# Antibody Fv variants against a Bacteroidales HU family DNA-binding protein

Target, an HU family DNA-binding protein from Bacteroidales: MDNRTFIDKIAEKTGRSREEISDLTESLGVIVAEAIKDGDIVAIPSVGTFEPKLRAERITIHPSSGKKMLIPPKLTINFKPSSLLKQKIR

Starting heavy (HC) and light (LC) chains, each numbered sequentially: VH: QVQLQQSGAELVKPGASVKLSCTPSGFTYDNILIQWVKQRPEQGLEWIGRINIQLGIAKYDPKFQGKATITADTSSNTAYLQLSSLTSEDTAVYYCASPDIEEGLGHALAYWGQGTTVTVSS VL: DIEMTQSPSSLGVSVGEKVTMSCKSSQNFTGLFGIGNDLAWYQQKPGQSPKLLIYWASNRASGVPDRFTGTGSGTDFTLTISSVKAEDLAVYYCQQAYGGFITFGAGTKLELK

All structures and binding outcomes here were computed, and none was measured experimentally.

## The first and second CDR loops

The first variant combined HC D30E with LC T30L and F33L. Only F33 had steady contacts, with target T14 and L24. Computed binding was essentially unchanged, so the starting design remained the parent sequence. HC E30 formed a salt bridge with target K53, while LC L33 kept only T14.

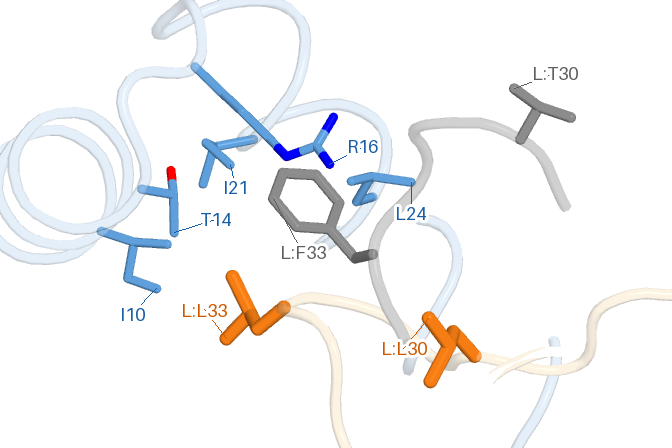
LC F33L and T30L near target T14 and L24, with old side chains gray, new ones orange and target residues blue. Each close-up shows one of several predicted models, with close polar atoms joined by dashes; the text follows the consensus of the predictions, so the two can differ.

HC R50K, L55A and I101H came next. R50 had held target D38 through a salt bridge and a backbone hydrogen bond, L55 had rested against target P52, L54 and L75, and I101 against target I41. Predicted affinity was far lower, and the complex could not be modelled reliably. Alanine probably left the nonpolar patch underfilled, and lysine may have been a poor substitute for arginine's branched hydrogen-bonding group.

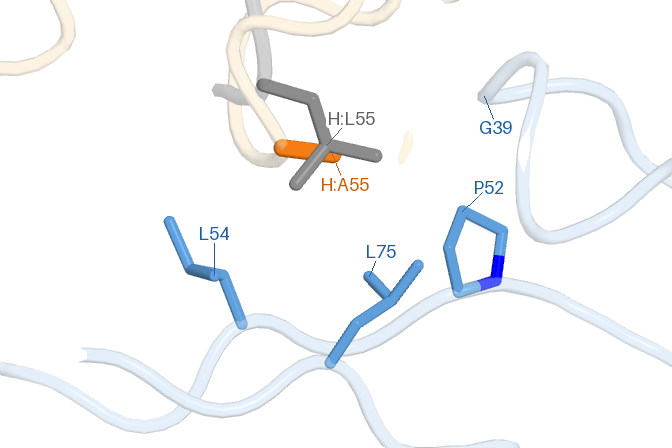
HC L55A with target P52, L54 and L75.

HC N52R and L55Y were joined by LC G36Y. N52 had hydrogen-bonded to the backbone of target G39, L55 had covered its nonpolar patch, and G36 had grazed target P45. The calculation strongly disfavored this variant and settled on no dependable arrangement. Three larger side chains may have crowded the interface.

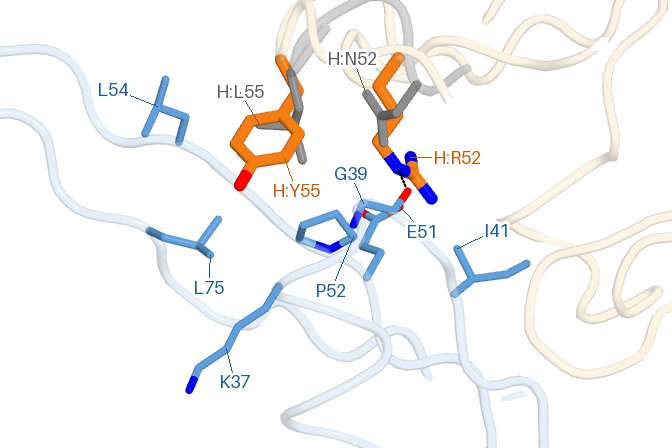
HC L55Y and N52R near target G39, P52, L54 and L75.

HC L33G and R50K were tested with LC F33V. The original residues had met target I41, D38/D40 and T14/L24, respectively. Computed binding went down sharply, leaving the binder's placement uncertain. Lost nonpolar surface or weaker pairing with the aspartates could each have contributed.

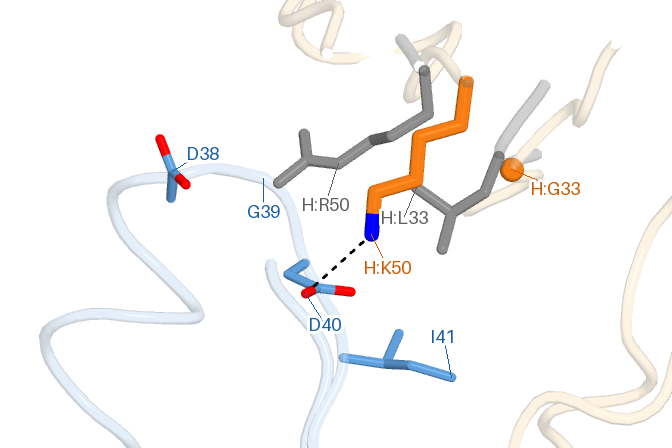
HC R50K and L33G beside target D38, G39, D40 and I41.

## HC CDR3 and the surrounding loops

Among HC P99I, HC E102D and LC G99R, only E102 had engaged the target steadily, through packing and a salt bridge with K80. This variant came out ahead in the prediction and became the parent sequence. D102 preserved the salt bridge, and HC I99 settled against target I41 as HC L33 lost that contact. Isoleucine may have covered this nonpolar strand residue better, although no edit was isolated.

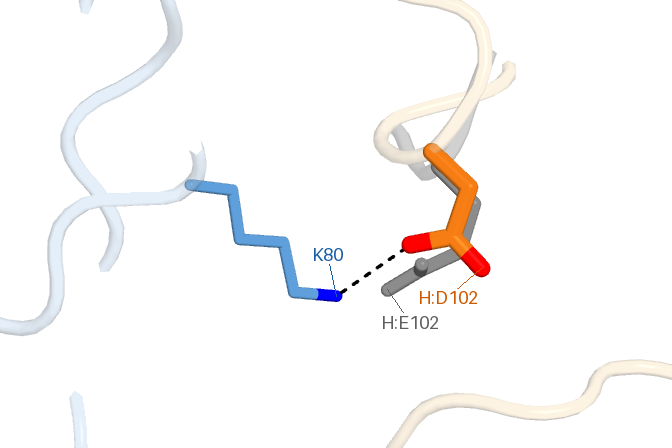
HC E102D with target K80.

HC I57M, HC I101T and LC F33G replaced residues touching target D38/G39, I41/K80 and L24, respectively. Predicted affinity was lower, and the edits were dropped. T101 hydrogen-bonded to target K80, but M57 lost D38, G33 made no stable contact, and LC L32 left target L28. The new polar bond apparently did not offset the lost packing.

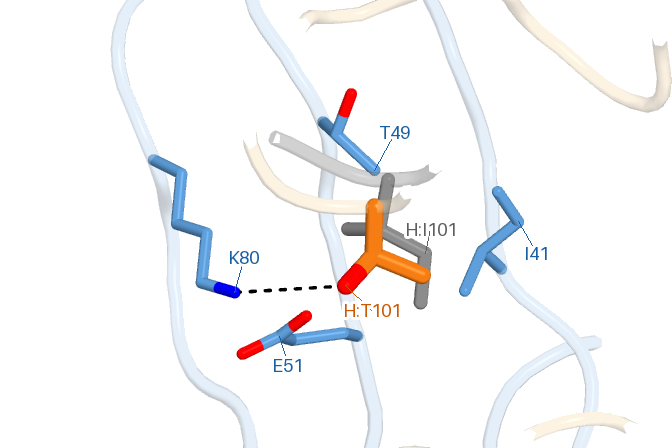
HC I101T with target I41 and K80.

HC L105M, LC F29I and LC N59D altered residues with no persistent target contact. Computed binding went up, and all three entered the parent sequence. The new residues also lacked such contacts, but LC L32 gained target I31 and LC F33 gained target L28. An indirect adjustment of LC CDR1 was a possible explanation.

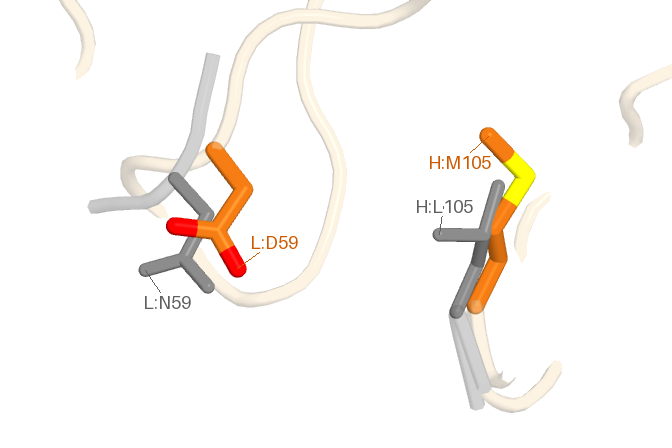
HC L105M and LC N59D, with no target residue close enough to draw.

HC I101M and G106R accompanied LC F33K. I101 had touched target I41, G106 had skimmed target I41 and A43, and F33 had leaned on target L24 and L28. The variant fell far behind in the prediction. M101 added target T49 and R106 met A43, but K33 disengaged and the salt bridge from HC D102 to target K80 disappeared. Lysine's charge probably suited the leucine surface poorly.

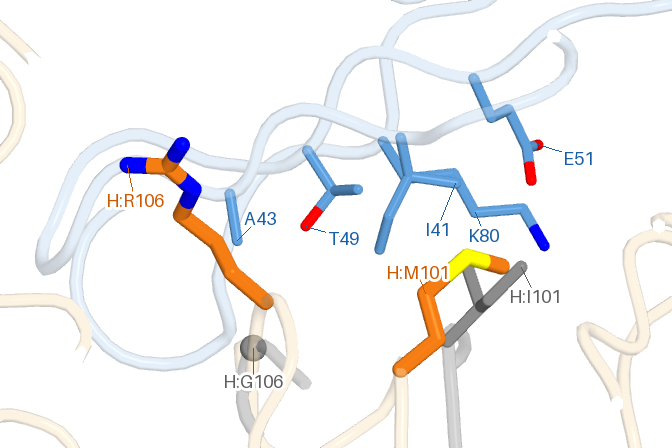
HC I101M and G106R near target I41, A43 and T49.

## HC positions 55 and 106 and LC CDR1

HC L55F, I57L and G106L changed the residues at target P52/L54/L75, D38 and I41/A43, respectively. They were predicted to impair binding severely. F55 added target K53 and L106 packed against I41 and A43, yet HC R50 lost its packing with target D40, as did HC H107 with I41. The added bulk may have displaced these neighbors.

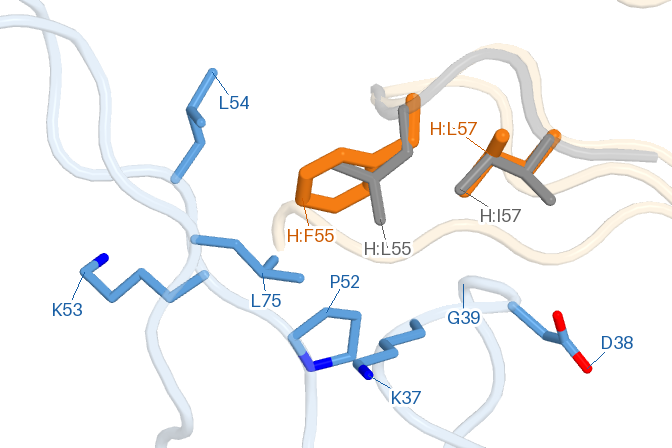
HC L55F and I57L near target D38, P52, K53, L54 and L75.

HC L33T and G106L were combined with LC L32T. The HC residues had only brushed the target, whereas L32 had nestled among target L24, L28 and I31. Predicted affinity was much lower, with no trustworthy bound structure. Threonine's hydroxyl was plausibly unwelcome on that hydrophobic helix face, though L106 could also have interfered.

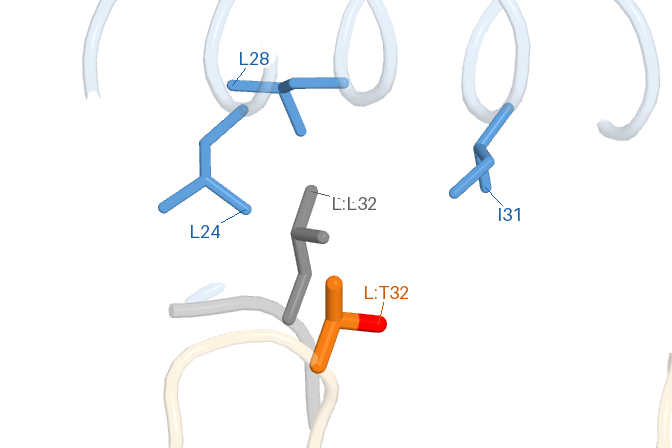
LC L32T with target L24, L28 and I31.

The next edits were HC L55Y, G106P and H107S. L55 had occupied its usual patch, G106 had lain near target I41 and A43, and H107 had hydrogen-bonded to target D40 while touching I41. Computed binding dropped steeply, and the binding mode was unresolved. Proline may have distorted the loop, and serine was probably too short to replace histidine.

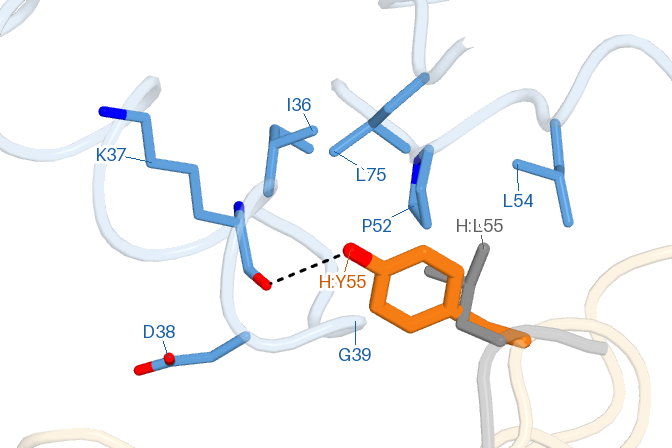
HC L55Y near target P52, L54 and L75.

HC G106H was tried with LC F33G and I35T. F33 had covered target L24 and L28, while G106 and I35 had lightly touched target I41/A43 and I44/P45, respectively. The calculation disfavored the combination. H106 reached A43, but neither new LC residue held a contact, and HC H107 lost I41. Reduced hydrophobic coverage was a likely cost.

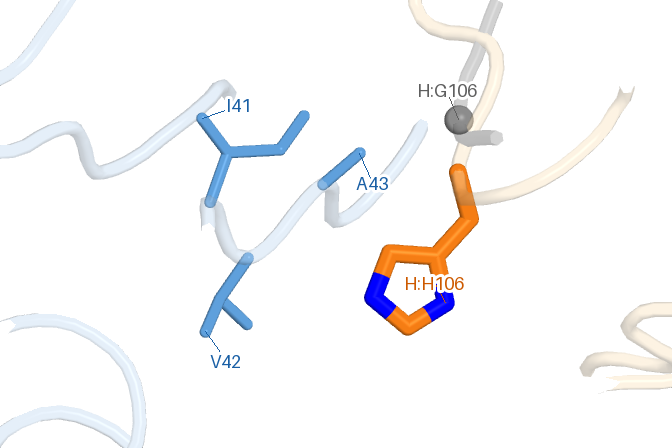
HC G106H beside target I41, V42 and A43.

HC I57V, HC H107F and LC L32H replaced residues contacting target D38, D40/I41 and L24/L28/I31, respectively. This variant came out well behind in the prediction and could not be positioned with confidence. Phenylalanine could not supply the side-chain hydrogen bond to D40, and histidine likely matched the nonpolar helix poorly.

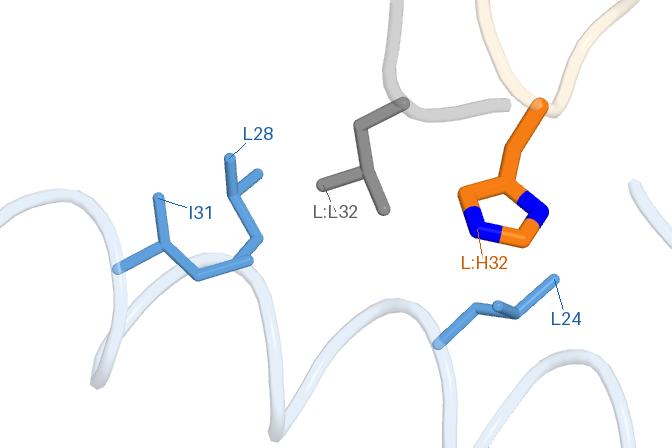
LC L32H with target L24, L28 and I31.

HC L55D and G106L were paired with LC G36N. L55 had packed on target P52, L54 and L75, and both glycines had made only glancing contact. Predicted affinity was again far lower, without a credible docking geometry. Burying aspartate against nonpolar residues would be costly, and either glycine site may have lacked room.

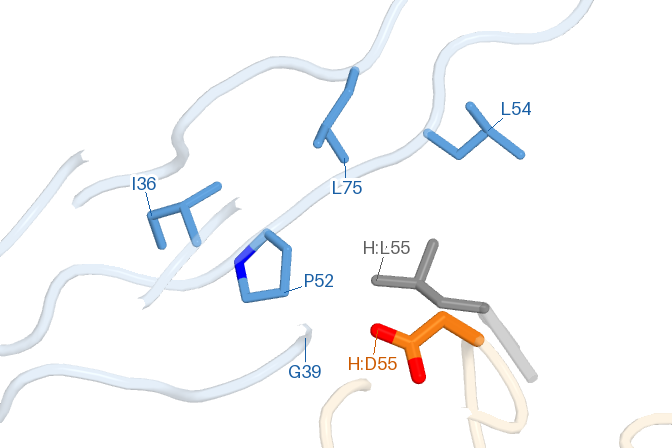
HC L55D near target P52, L54 and L75.

## The rim and the CDR1 loops

Among HC Q54R, LC D59N and LC Y98S, only Q54 had approached the target, grazing L54. Computed binding barely moved, and the parent sequence was retained. R54 remained marginal and the others made no steady contact, suggesting tolerant positions. Reversing the earlier N59D edit carried no evident cost in this combination.

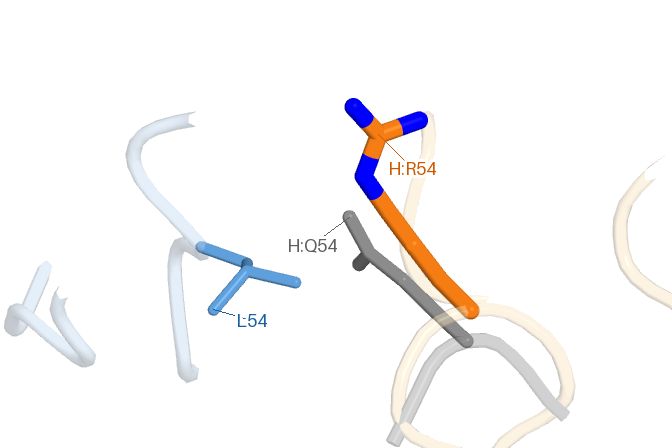
HC Q54R with target L54.

LC L32V, F33L and N37S followed. L32 had contacted target L24, L28 and I31, F33 had shared L24 and L28, and N37 had no lasting partner. The edits were predicted to improve binding and were carried forward. V32 met target L28 and V42, L33 spanned target L24, T25 and L28, and HC R50 gained a salt bridge with target D40. The smaller hydrophobic pair may have seated better, although F33L had brought no clear gain in the first variant.

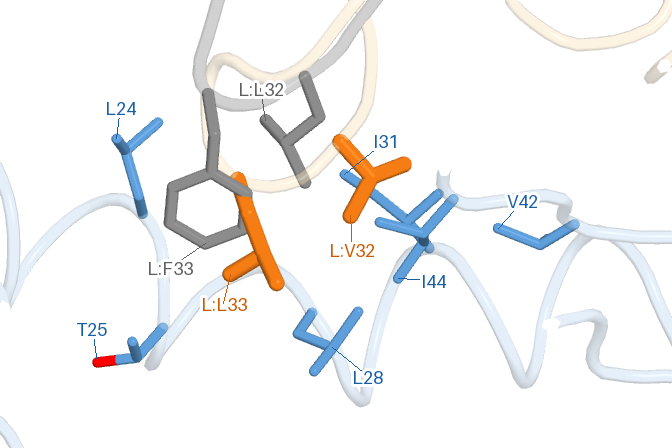
LC L32V and F33L with target L24, T25, L28 and V42.

HC N31S and L33G were combined with LC W56I. N31 had hydrogen-bonded to target E51 and the P52 backbone, L33 had skirted target G39 to I41, and W56 had lain across target A43 and P45. The calculation strongly disfavored this variant and gave no reliable complex. Shortening the asparagine and removing the broad indole ring may both have mattered.

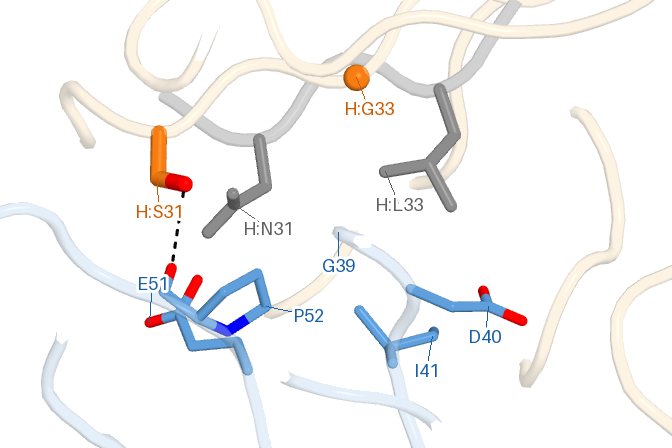
HC N31S and L33G near target G39, I41, E51 and P52.

## The resulting interface

The best design carried HC P99I, E102D and L105M with LC F29I, L32V, F33L, N37S, N59D and G99R. Its predicted binding was far better than that of the starting design, and its interface was modelled with moderate confidence.

Final sequence: VH: QVQLQQSGAELVKPGASVKLSCTPSGFTYDNILIQWVKQRPEQGLEWIGRINIQLGIAKYDPKFQGKATITADTSSNTAYLQLSSLTSEDTAVYYCASIDIDEGMGHALAYWGQGTTVTVSS VL: DIEMTQSPSSLGVSVGEKVTMSCKSSQNITGVLGIGSDLAWYQQKPGQSPKLLIYWASDRASGVPDRFTGTGSGTDFTLTISSVKAEDLAVYYCQQAYRGFITFGAGTKLELK

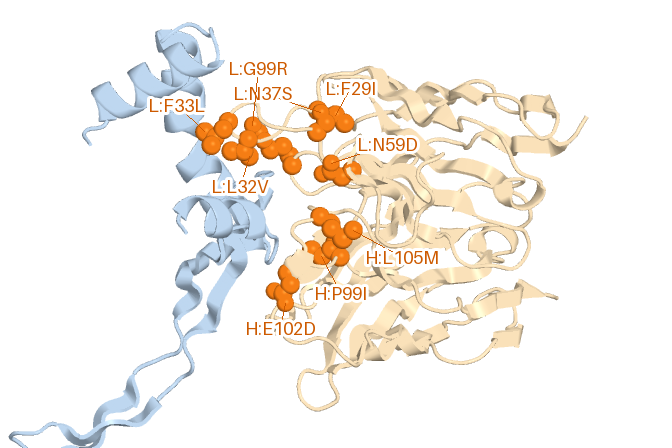
The final complex, with the target pale blue, the binder pale orange and side chains differing from the start as orange spheres.

Because edits always came in groups, individual preferences remained inferences. The predictions favored hydrophobic coverage at four sites: LC V32 and L33 around target L24, L28 and V42; HC I99 and I101 on target I41; HC L55 on target P52, L54 and L75; and LC I35 and W56 around target P45.

They also favored complementary charges, with HC R50 and K59 facing target D40 and D38, and an acidic HC residue 102 facing target K80. HC N31, N52 and H107 supplied hydrogen bonds to target E51/P52, G39 and D40, respectively.

The calculation disfavored every variant that replaced HC L33, R50, L55, I57, I101, G106 or H107, or put a polar residue or glycine at LC 32 or 33. Overall, it favored moderately sized aliphatic side chains on the target's nonpolar patches, intact polar pairings, and no added bulk at HC 55 or 106.